Side-chain changes in a minibinder against FliW

The target is the flagellar assembly factor FliW from Oscillospiraceae, possibly a single domain of the full protein.

Target sequence: METLTRDFGTVTYQRKDVIEFVEPIYGFNEYKKFILLCDQEIGPQFAWLQSLEEPELCFILTNPDIVDPTYKENIPESACKVTGSNVCECWSMTAIPENFADATINLKSPILISQSSHKAAQVILDADYPVRCPIKKQAKEGTGKC

The starting design is a helical minibinder of 67 residues: GLSEEDVRRIVREALEELGESSERVFEIMYEFVRAYFGEEGLNLYENDPEALKEEIKQLYLLYRRAQ

Predicted complex (target, then binder):
Amino acid sequence: METLTRDFGTVTYQRKDVIEFVEPIYGFNEYKKFILLCDQEIGPQFAWLQSLEEPELCFILTNPDIVDPTYKENIPESACKVTGSNVCECWSMTAIPENFADATINLKSPILISQSSHKAAQVILDADYPVRCPIKKQAKEGTGKC
Amino acid sequence: GLSEEDVRRIVREALEELGESSERVFEIMYEFVRAYFGEEGLNLYENDPEALKEEIKQLYLLYRRAQ
């Protein structure tokens, strides 16, 4: 199967690659089918959630481990079960304003993708996470005292 | 730790290796690199500036796609 994409030209995908949202992305209720694209030169911390229904609709996803390595382990099981699954990939929606240094990720409302079924949801967490978290890489704390 | 001049040099080298020569883009990327890593994070690369350069190249490619 082929699709036009916003940032990757025409891509080939299989039906097993289709991500279907059972709880939609806020503001985009009519768009339920996506694929997840990666750029090998940029690496695995960022991904592109490309709509199969509107070629110009594409979201940049960021691995929240960049800013908070404990975030994923604190996702309640009840949030992942919205996808009908116990095991989910977790991504944060990325906002890139004109000033790139002001880029943020949404830790309050992650994208959860079932590893087994590829059903997905955007869920709102009860914990007090920011909607606009600066993309600041967590410095490793090991023995790095000065 | 890495000085401001060291970080600027590493950013410049990363951009030049990817064929980017714009001074405007350099300033954007330098500002982002400072915000993204922070002073403490940059100092962790004091003994491995090549690893920092490679990560900056990845961030520049992200910036370029977002344009």
């Amino acid at each position: 199967m082929e699709t036009l994409t916003r940032d990757f030209g025409t891509v080939t995908y299989q039906r097993k690659d289709v991500i279907e949202f059972v709880e939609p992305i806020y503001g985009f209720n009519e768009y339920k089918k996506f694929i997840l694209l990666c750029d090998q030169e940029i690496g695995p911390q960022f991904a592109w959630l490309q709509s199969l229904e509107e070629p110009e609709l594409c979201f940049i996803l960021t691995n929240p481990d960049i800013v908070d390595p404990t975030y994923k382990e604190n996702i309640p099981e009840s949030a992942c079960k919205v996808t009908g699954s116990n095991v989910c990939e977790c991504w944060s929606m990325t906002a890139i304003p004109e000033n790139f240094a002001d880029a943020t990720i949404n830790l309050k409302s992650p994208i959860l993708i079932s590893q087994s079924s590829h059903k997905a949801a955007q869920v709102i967490l009860d914990a007090d996470y920011p909607v606009r978290c600066p993309i600041k890489k967590q410095a490793k704390e090991g023995t790095g005292k000065c | 730790g890495l000085s401001e001049e060291d970080v600027r040099r590493i950013v410049r080298e990363a951009l030049e290796e990817l064929g980017e020569s714009s001074e405007r883009v350099f300033e954007i990327m330098y500002e982002f690199v400072r915000a993204y890593f922070g002073e403490e994070g940059l100092n962790l690369y004091e003994n491995d500036p090549e690893a920092l350069k490679e990560e900056i190249k990845q961030l520049y490619l992200l910036y370029r796609r977002a344009q």

The site on FliW includes the hydrophobic residues Phe8, Ile42, Phe46, Trp48, Ile96 and Phe100, with acidic loop residues such as Asp39 and Glu41 and a loop stretch from Ile135 to Lys137. The binder meets it with helices 2, 3 and 4.

Every structure and effect described here comes from computation, with nothing measured in the laboratory. Each trial alters the binder and is compared with the baseline, the best design up to that point.

In trial 1, Phe37→Ala is predicted to weaken binding greatly. Phe37, on helix 2, lies against the target's Lys137, and the variant has no reliable bound pose. The ring probably covers the hydrocarbon part of the lysine, which a methyl group cannot do.

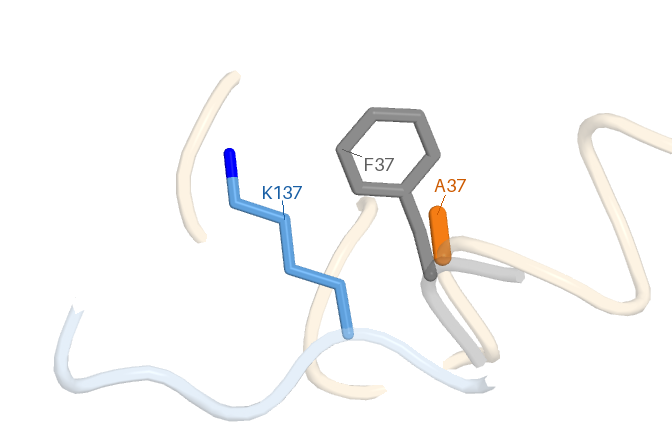
Phe37→Ala beside target Lys137, with the old side chain gray, the new one orange and target residues blue. Only one of the repeated predictions is pictured each time, with dashes for its possible hydrogen bonds; some don't hold up in repeat predictions, and the text doesn't count them.

Trial 2 tests Glu55→Lys, and predicted affinity decreases sharply. Glu55, on helix 4, forms a salt bridge with the target's Lys137. The variant cannot be placed with confidence, plausibly because two positive charges would now face each other.

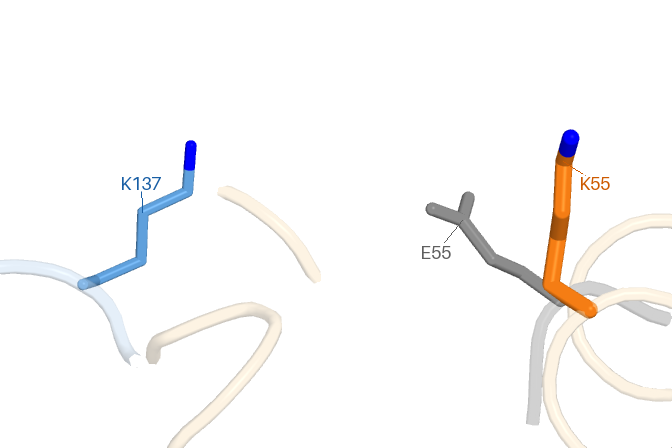
Glu55→Lys with target Lys137.

Phe32→Leu, in trial 3, is predicted to impair binding severely. From helix 2, Phe32 rests on the target's Phe100 and Ala101. Leucine is also hydrophobic but gives no dependable complex, suggesting that the size or flat face of the ring matters.

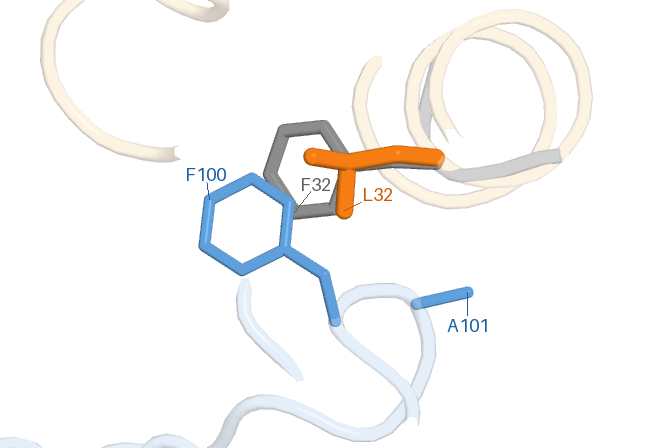
Phe32→Leu, laid onto the earlier design's pose, with target Phe100 and Ala101.

With Leu44→Phe in trial 4, predicted affinity is essentially unchanged. This helix 3 position trades a contact with the target's Ala139 for one with Lys140, apparently an even exchange at the edge of the site. The baseline keeps leucine.

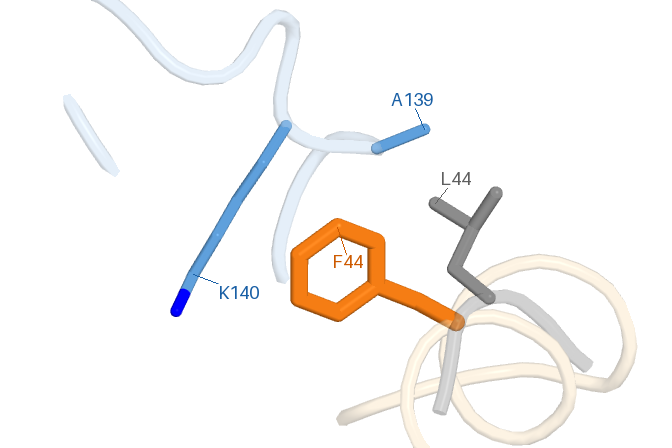
Leu44→Phe with target Ala139 and Lys140.

Trial 5 introduces Glu31→Trp, which is predicted to weaken binding substantially. Glu31, on helix 2, sits against the target's Ala101, and no credible pose emerges with tryptophan. The indole may be too bulky here, or the negative charge may be missed.

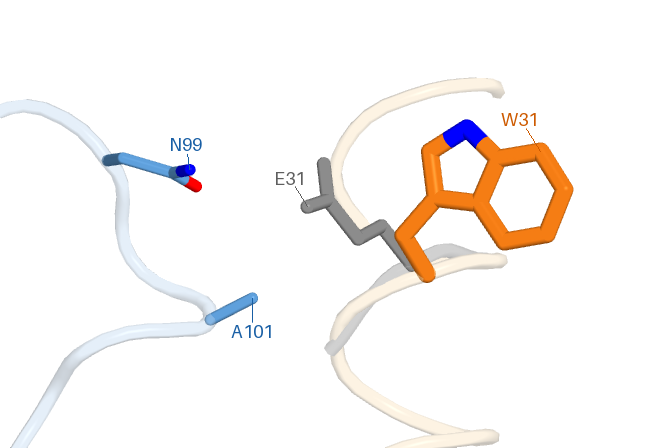
Glu31→Trp, laid onto the earlier design's pose, with target Asn99 and Ala101.

For Leu61→Glu, in trial 6, the decrease in predicted affinity is large. Leu61 on helix 4 contacts the target's Glu41 and Ile42, whereas the variant's placement is uncertain. Glutamate would offer the isoleucine a poorer partner and bring a like charge close to Glu41.

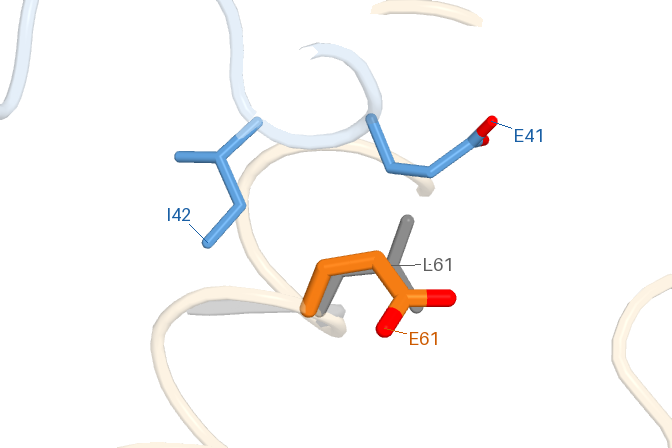
Leu61→Glu with target Glu41 and Ile42.

In trial 7, Leu59→Phe is predicted to strengthen binding. Leucine at this helix 4 position touches the target's Phe46, while phenylalanine reaches both Phe46 and Phe100, probably filling the space between these aromatic residues better. Elsewhere, binder Tyr36 gains contact with target Lys136, and binder Leu44 leaves target Ala139. Phe59 enters the baseline.

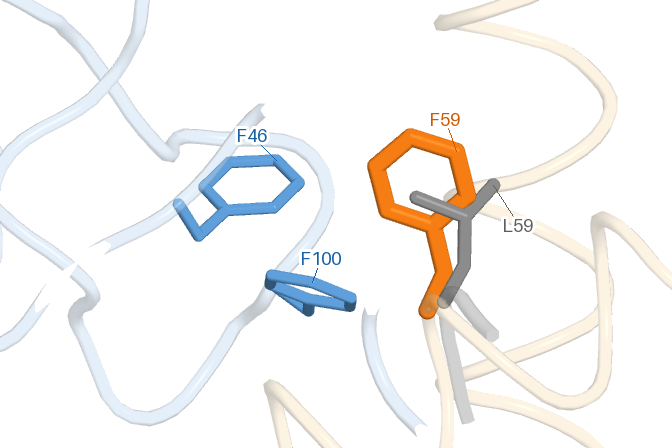
Leu59→Phe with target Phe46 and Phe100.

Arg24→Glu follows in trial 8, and predicted affinity decreases. Neither residue at this helix 2 position holds a steady contact with FliW, so contacts do not explain the result. Longer-range repulsion from the target's acidic residues is one possibility.

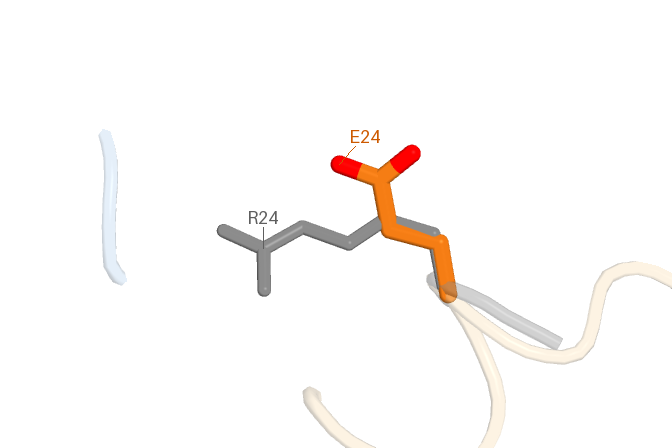
Arg24→Glu, with no target residue close enough to be drawn.

Trial 9, Glu31→Asp, is predicted to improve binding. Both acids only graze the target's Ala101, but binder Arg24 now reaches target Glu98. Together with the tryptophan result, this suggests that a compact acid lets helix 2 settle more closely, although the local contact reveals little. Asp31 is carried forward with Phe59.

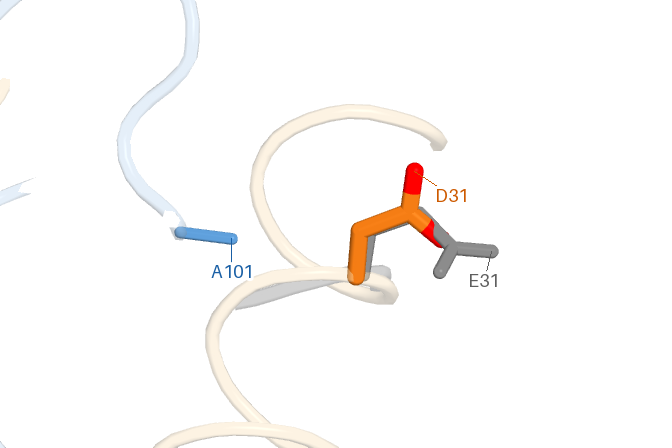
Glu31→Asp with target Ala101.

In trial 10, Tyr36→Ile brings a steep decrease in predicted affinity. Tyr36, on helix 2, lies against the target's Ile66, Ile135, Lys136 and Lys137, and its backbone hydrogen-bonds to that of Lys137. Isoleucine yields no reliable pose, perhaps because a short, branched side chain cannot cover the same surface.

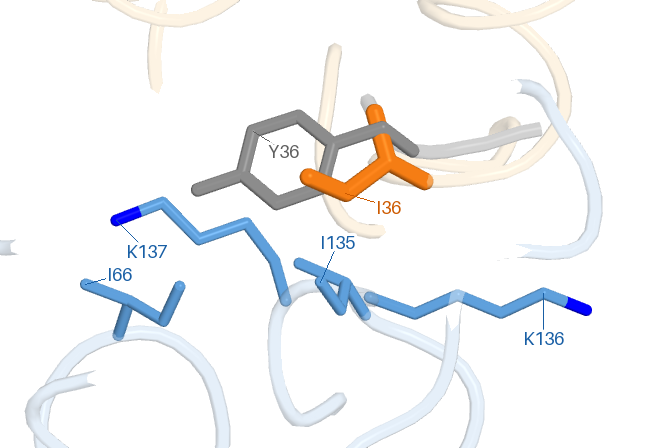
Tyr36→Ile with target Ile66, Ile135, Lys136 and Lys137.

Gln58→Tyr, in trial 11, is predicted to impair binding strongly. Gln58 on helix 4 leans on the target's Ile42, and the variant lacks a well-defined bound position. A rigid ring may not fit where the slender, polar glutamine does.

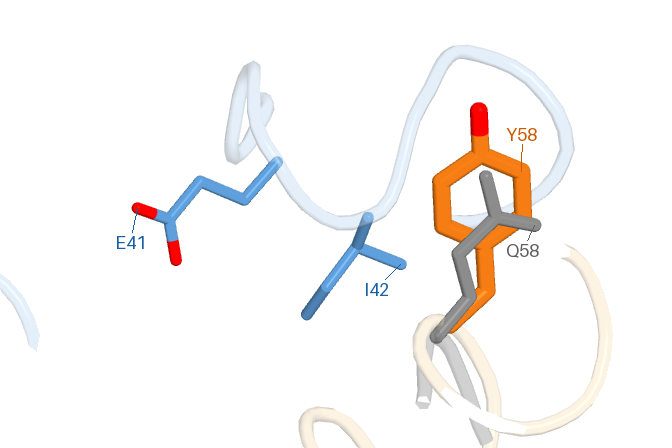
Gln58→Tyr with target Glu41 and Ile42.

Trial 12 makes the change Phe59→Leu, which is predicted to weaken binding. Leucine keeps the target's Phe46 but loses Phe100. Binder Arg24 also loses target Glu98, binder Tyr63 loses its hydrogen bond to the Glu98 backbone, and binder Tyr36 loses target Lys136. With Asp31 present, the ring thus remains preferred and seems to help seat neighbouring contacts.

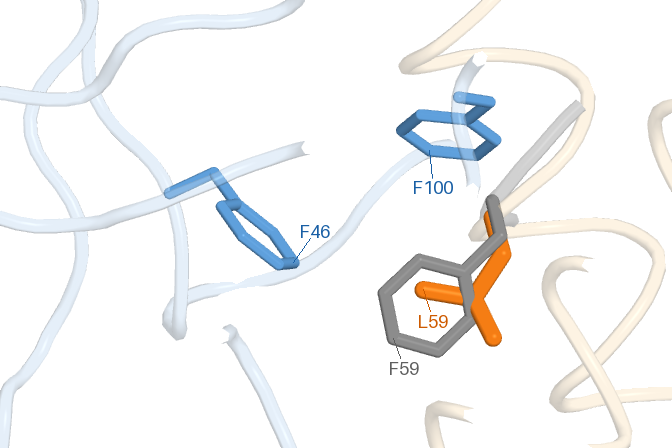
Phe59→Leu with target Phe46 and Phe100.

Trial 13 combines Phe32→Gln + Gln58→Leu, and predicted affinity decreases greatly. The pair replaces the ring against the target's Phe100 and Ala101 and the amide against its Ile42, leaving no trustworthy pose. Losing Phe32 could be enough, given trial 3, but the two effects cannot be separated.

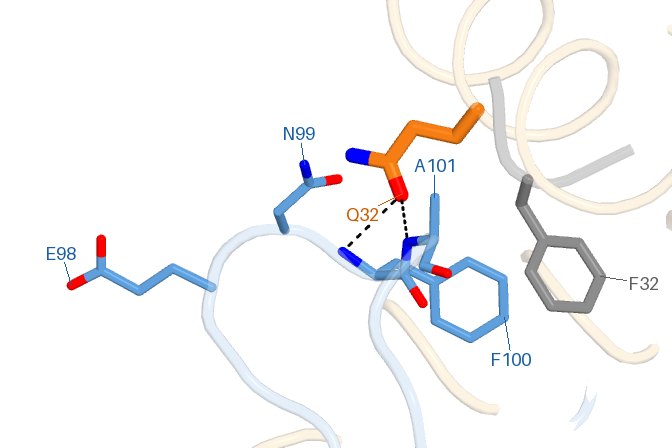
Phe32→Gln with target Glu98, Asn99, Phe100 and Ala101.

In trial 14, Tyr36→His is predicted to weaken binding considerably. Histidine retains the contacts with target Ile135, Lys136 and Lys137, keeps the backbone hydrogen bond and adds one to the Ile135 backbone. However, it does not reach target Ile66, and binder Arg24 loses target Glu98. The extra hydrogen bond apparently cannot make up for a smaller, more polar ring.

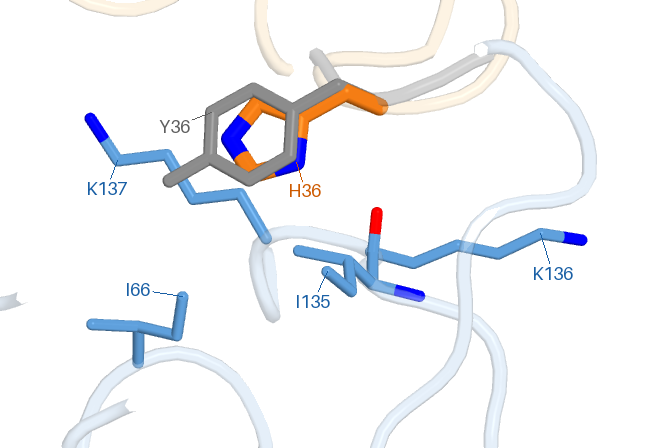
Tyr36→His with target Ile66, Ile135, Lys136 and Lys137.

With Leu44→His + Tyr63→Trp in trial 15, predicted affinity increases. Position 44 has no steady target contact before or after. On helix 4, Trp63 contacts the target's Phe100 and hydrogen-bonds to the Glu98 backbone, as tyrosine did. The larger ring may cover Phe100 better, but neither change is tested alone. Both join the baseline, even though the salt bridge from binder Glu55 to target Lys137 is lost.

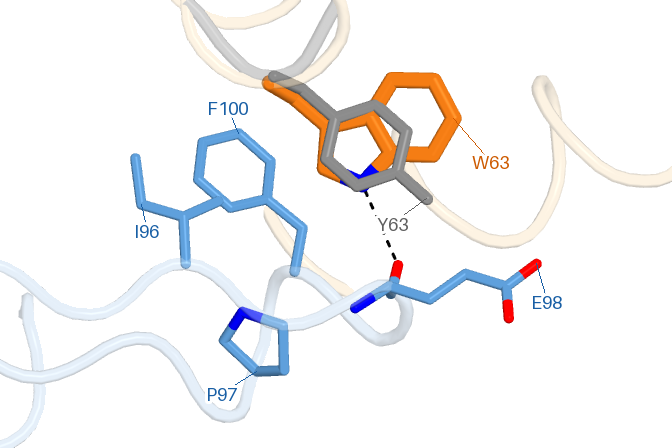
Tyr63→Trp with target Ile96, Pro97, Glu98 and Phe100.

Tyr36→Val, in trial 16, is predicted to impair binding heavily. Valine keeps the backbone hydrogen bond and the contacts with target Ile135 and Lys137, but misses Lys136. Target Lys137 regains its salt bridge with binder Glu55 and loses its hydrogen bond with binder Tyr45. As with isoleucine and histidine, the smaller side chain seems to support this loop less well than tyrosine.

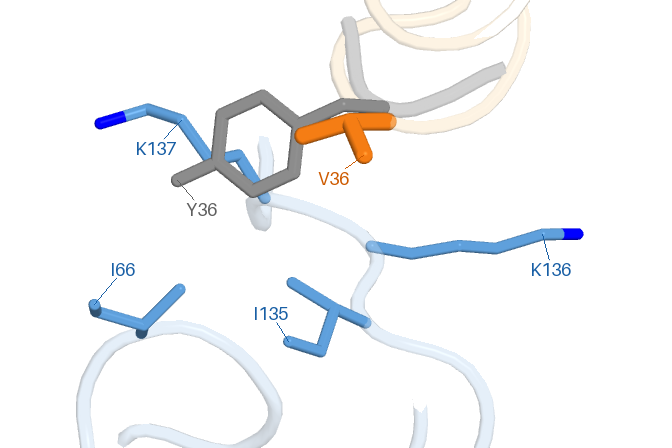
Tyr36→Val with target Ile66, Ile135, Lys136 and Lys137.

Trial 17 pairs Ile28→Val + Trp63→Ser, and predicted affinity decreases steeply. Ile28, on helix 2, only brushes the target's Glu98 and Phe100, whereas Trp63 hydrogen-bonds to the first and rests on the second. The variant has no dependable pose. Removal of the large ring is the likelier cause, although valine may contribute.

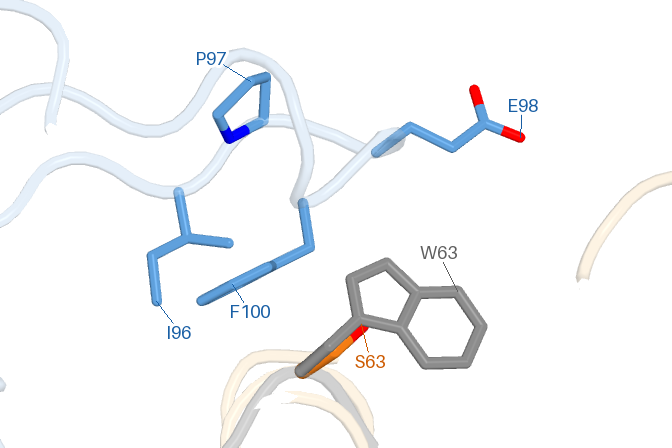
Trp63→Ser with target Ile96, Pro97, Glu98 and Phe100.

In trial 18, Phe32→Val is predicted to weaken binding severely. The ring against the target's Phe100 and Ala101 is removed, and the complex is no longer modelled with confidence. As with leucine, hydrophobicity alone appears insufficient, and valine is also less favourable in a helix.

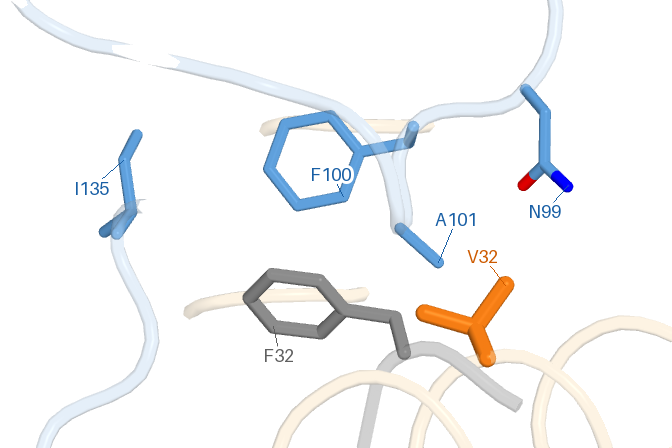
Phe32→Val with target Asn99, Phe100, Ala101 and Ile135.

The best design overall is that of trial 15, carrying Glu31→Asp + Leu44→His + Leu59→Phe + Tyr63→Trp. Its predicted affinity is far higher than that of the starting design, and its interface is modelled with confidence.

Final sequence: GLSEEDVRRIVREALEELGESSERVFEIMYDFVRAYFGEEGLNHYENDPEALKEEIKQFYLLWRRAQ

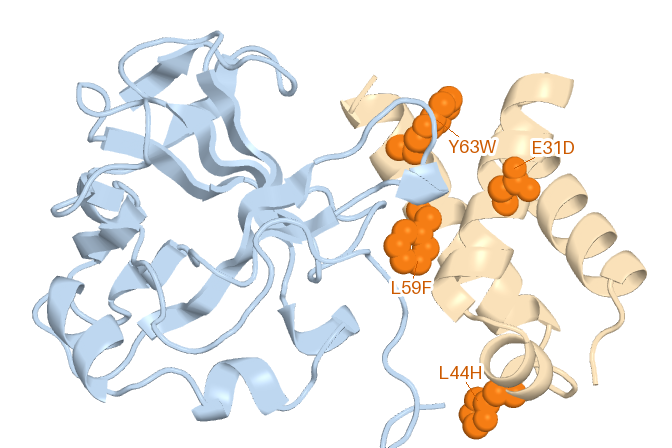
The whole final complex, with the target pale blue, the binder pale orange and the side chains that differ from the start as orange spheres.

The predictions favor a binder that surrounds the target's Phe100 with aromatic side chains: phenylalanine at 32, phenylalanine at 59, where it also reaches target Phe46, and a large ring able to donate a hydrogen bond at 63. Along the target's Ile135 to Lys137 loop, they favor binder Tyr36 and Phe37, with Tyr45 supplying a hydrogen bond. Beside the target's Ile42, they favor binder Gln58 and Leu61.

Near the target's Glu98 to Ala101 stretch, the preferred binder residues are a short acid at 31 and arginine at 24, which forms a salt bridge with Glu98 in the final model. Position 44 appears tolerant. Binder Met29, Leu62 and Ala66 add hydrophobic contacts, and binder Arg65 pairs with target Asp39, but these positions are not varied.

The changes to avoid, according to the predictions, are smaller side chains at binder positions 32, 36, 37 and 59, and probably 63, and bulky rings at 31 and 58. Glutamate is disfavored at 24 and 61, as is lysine at 55, even though the salt bridge from Glu55 appears dispensable.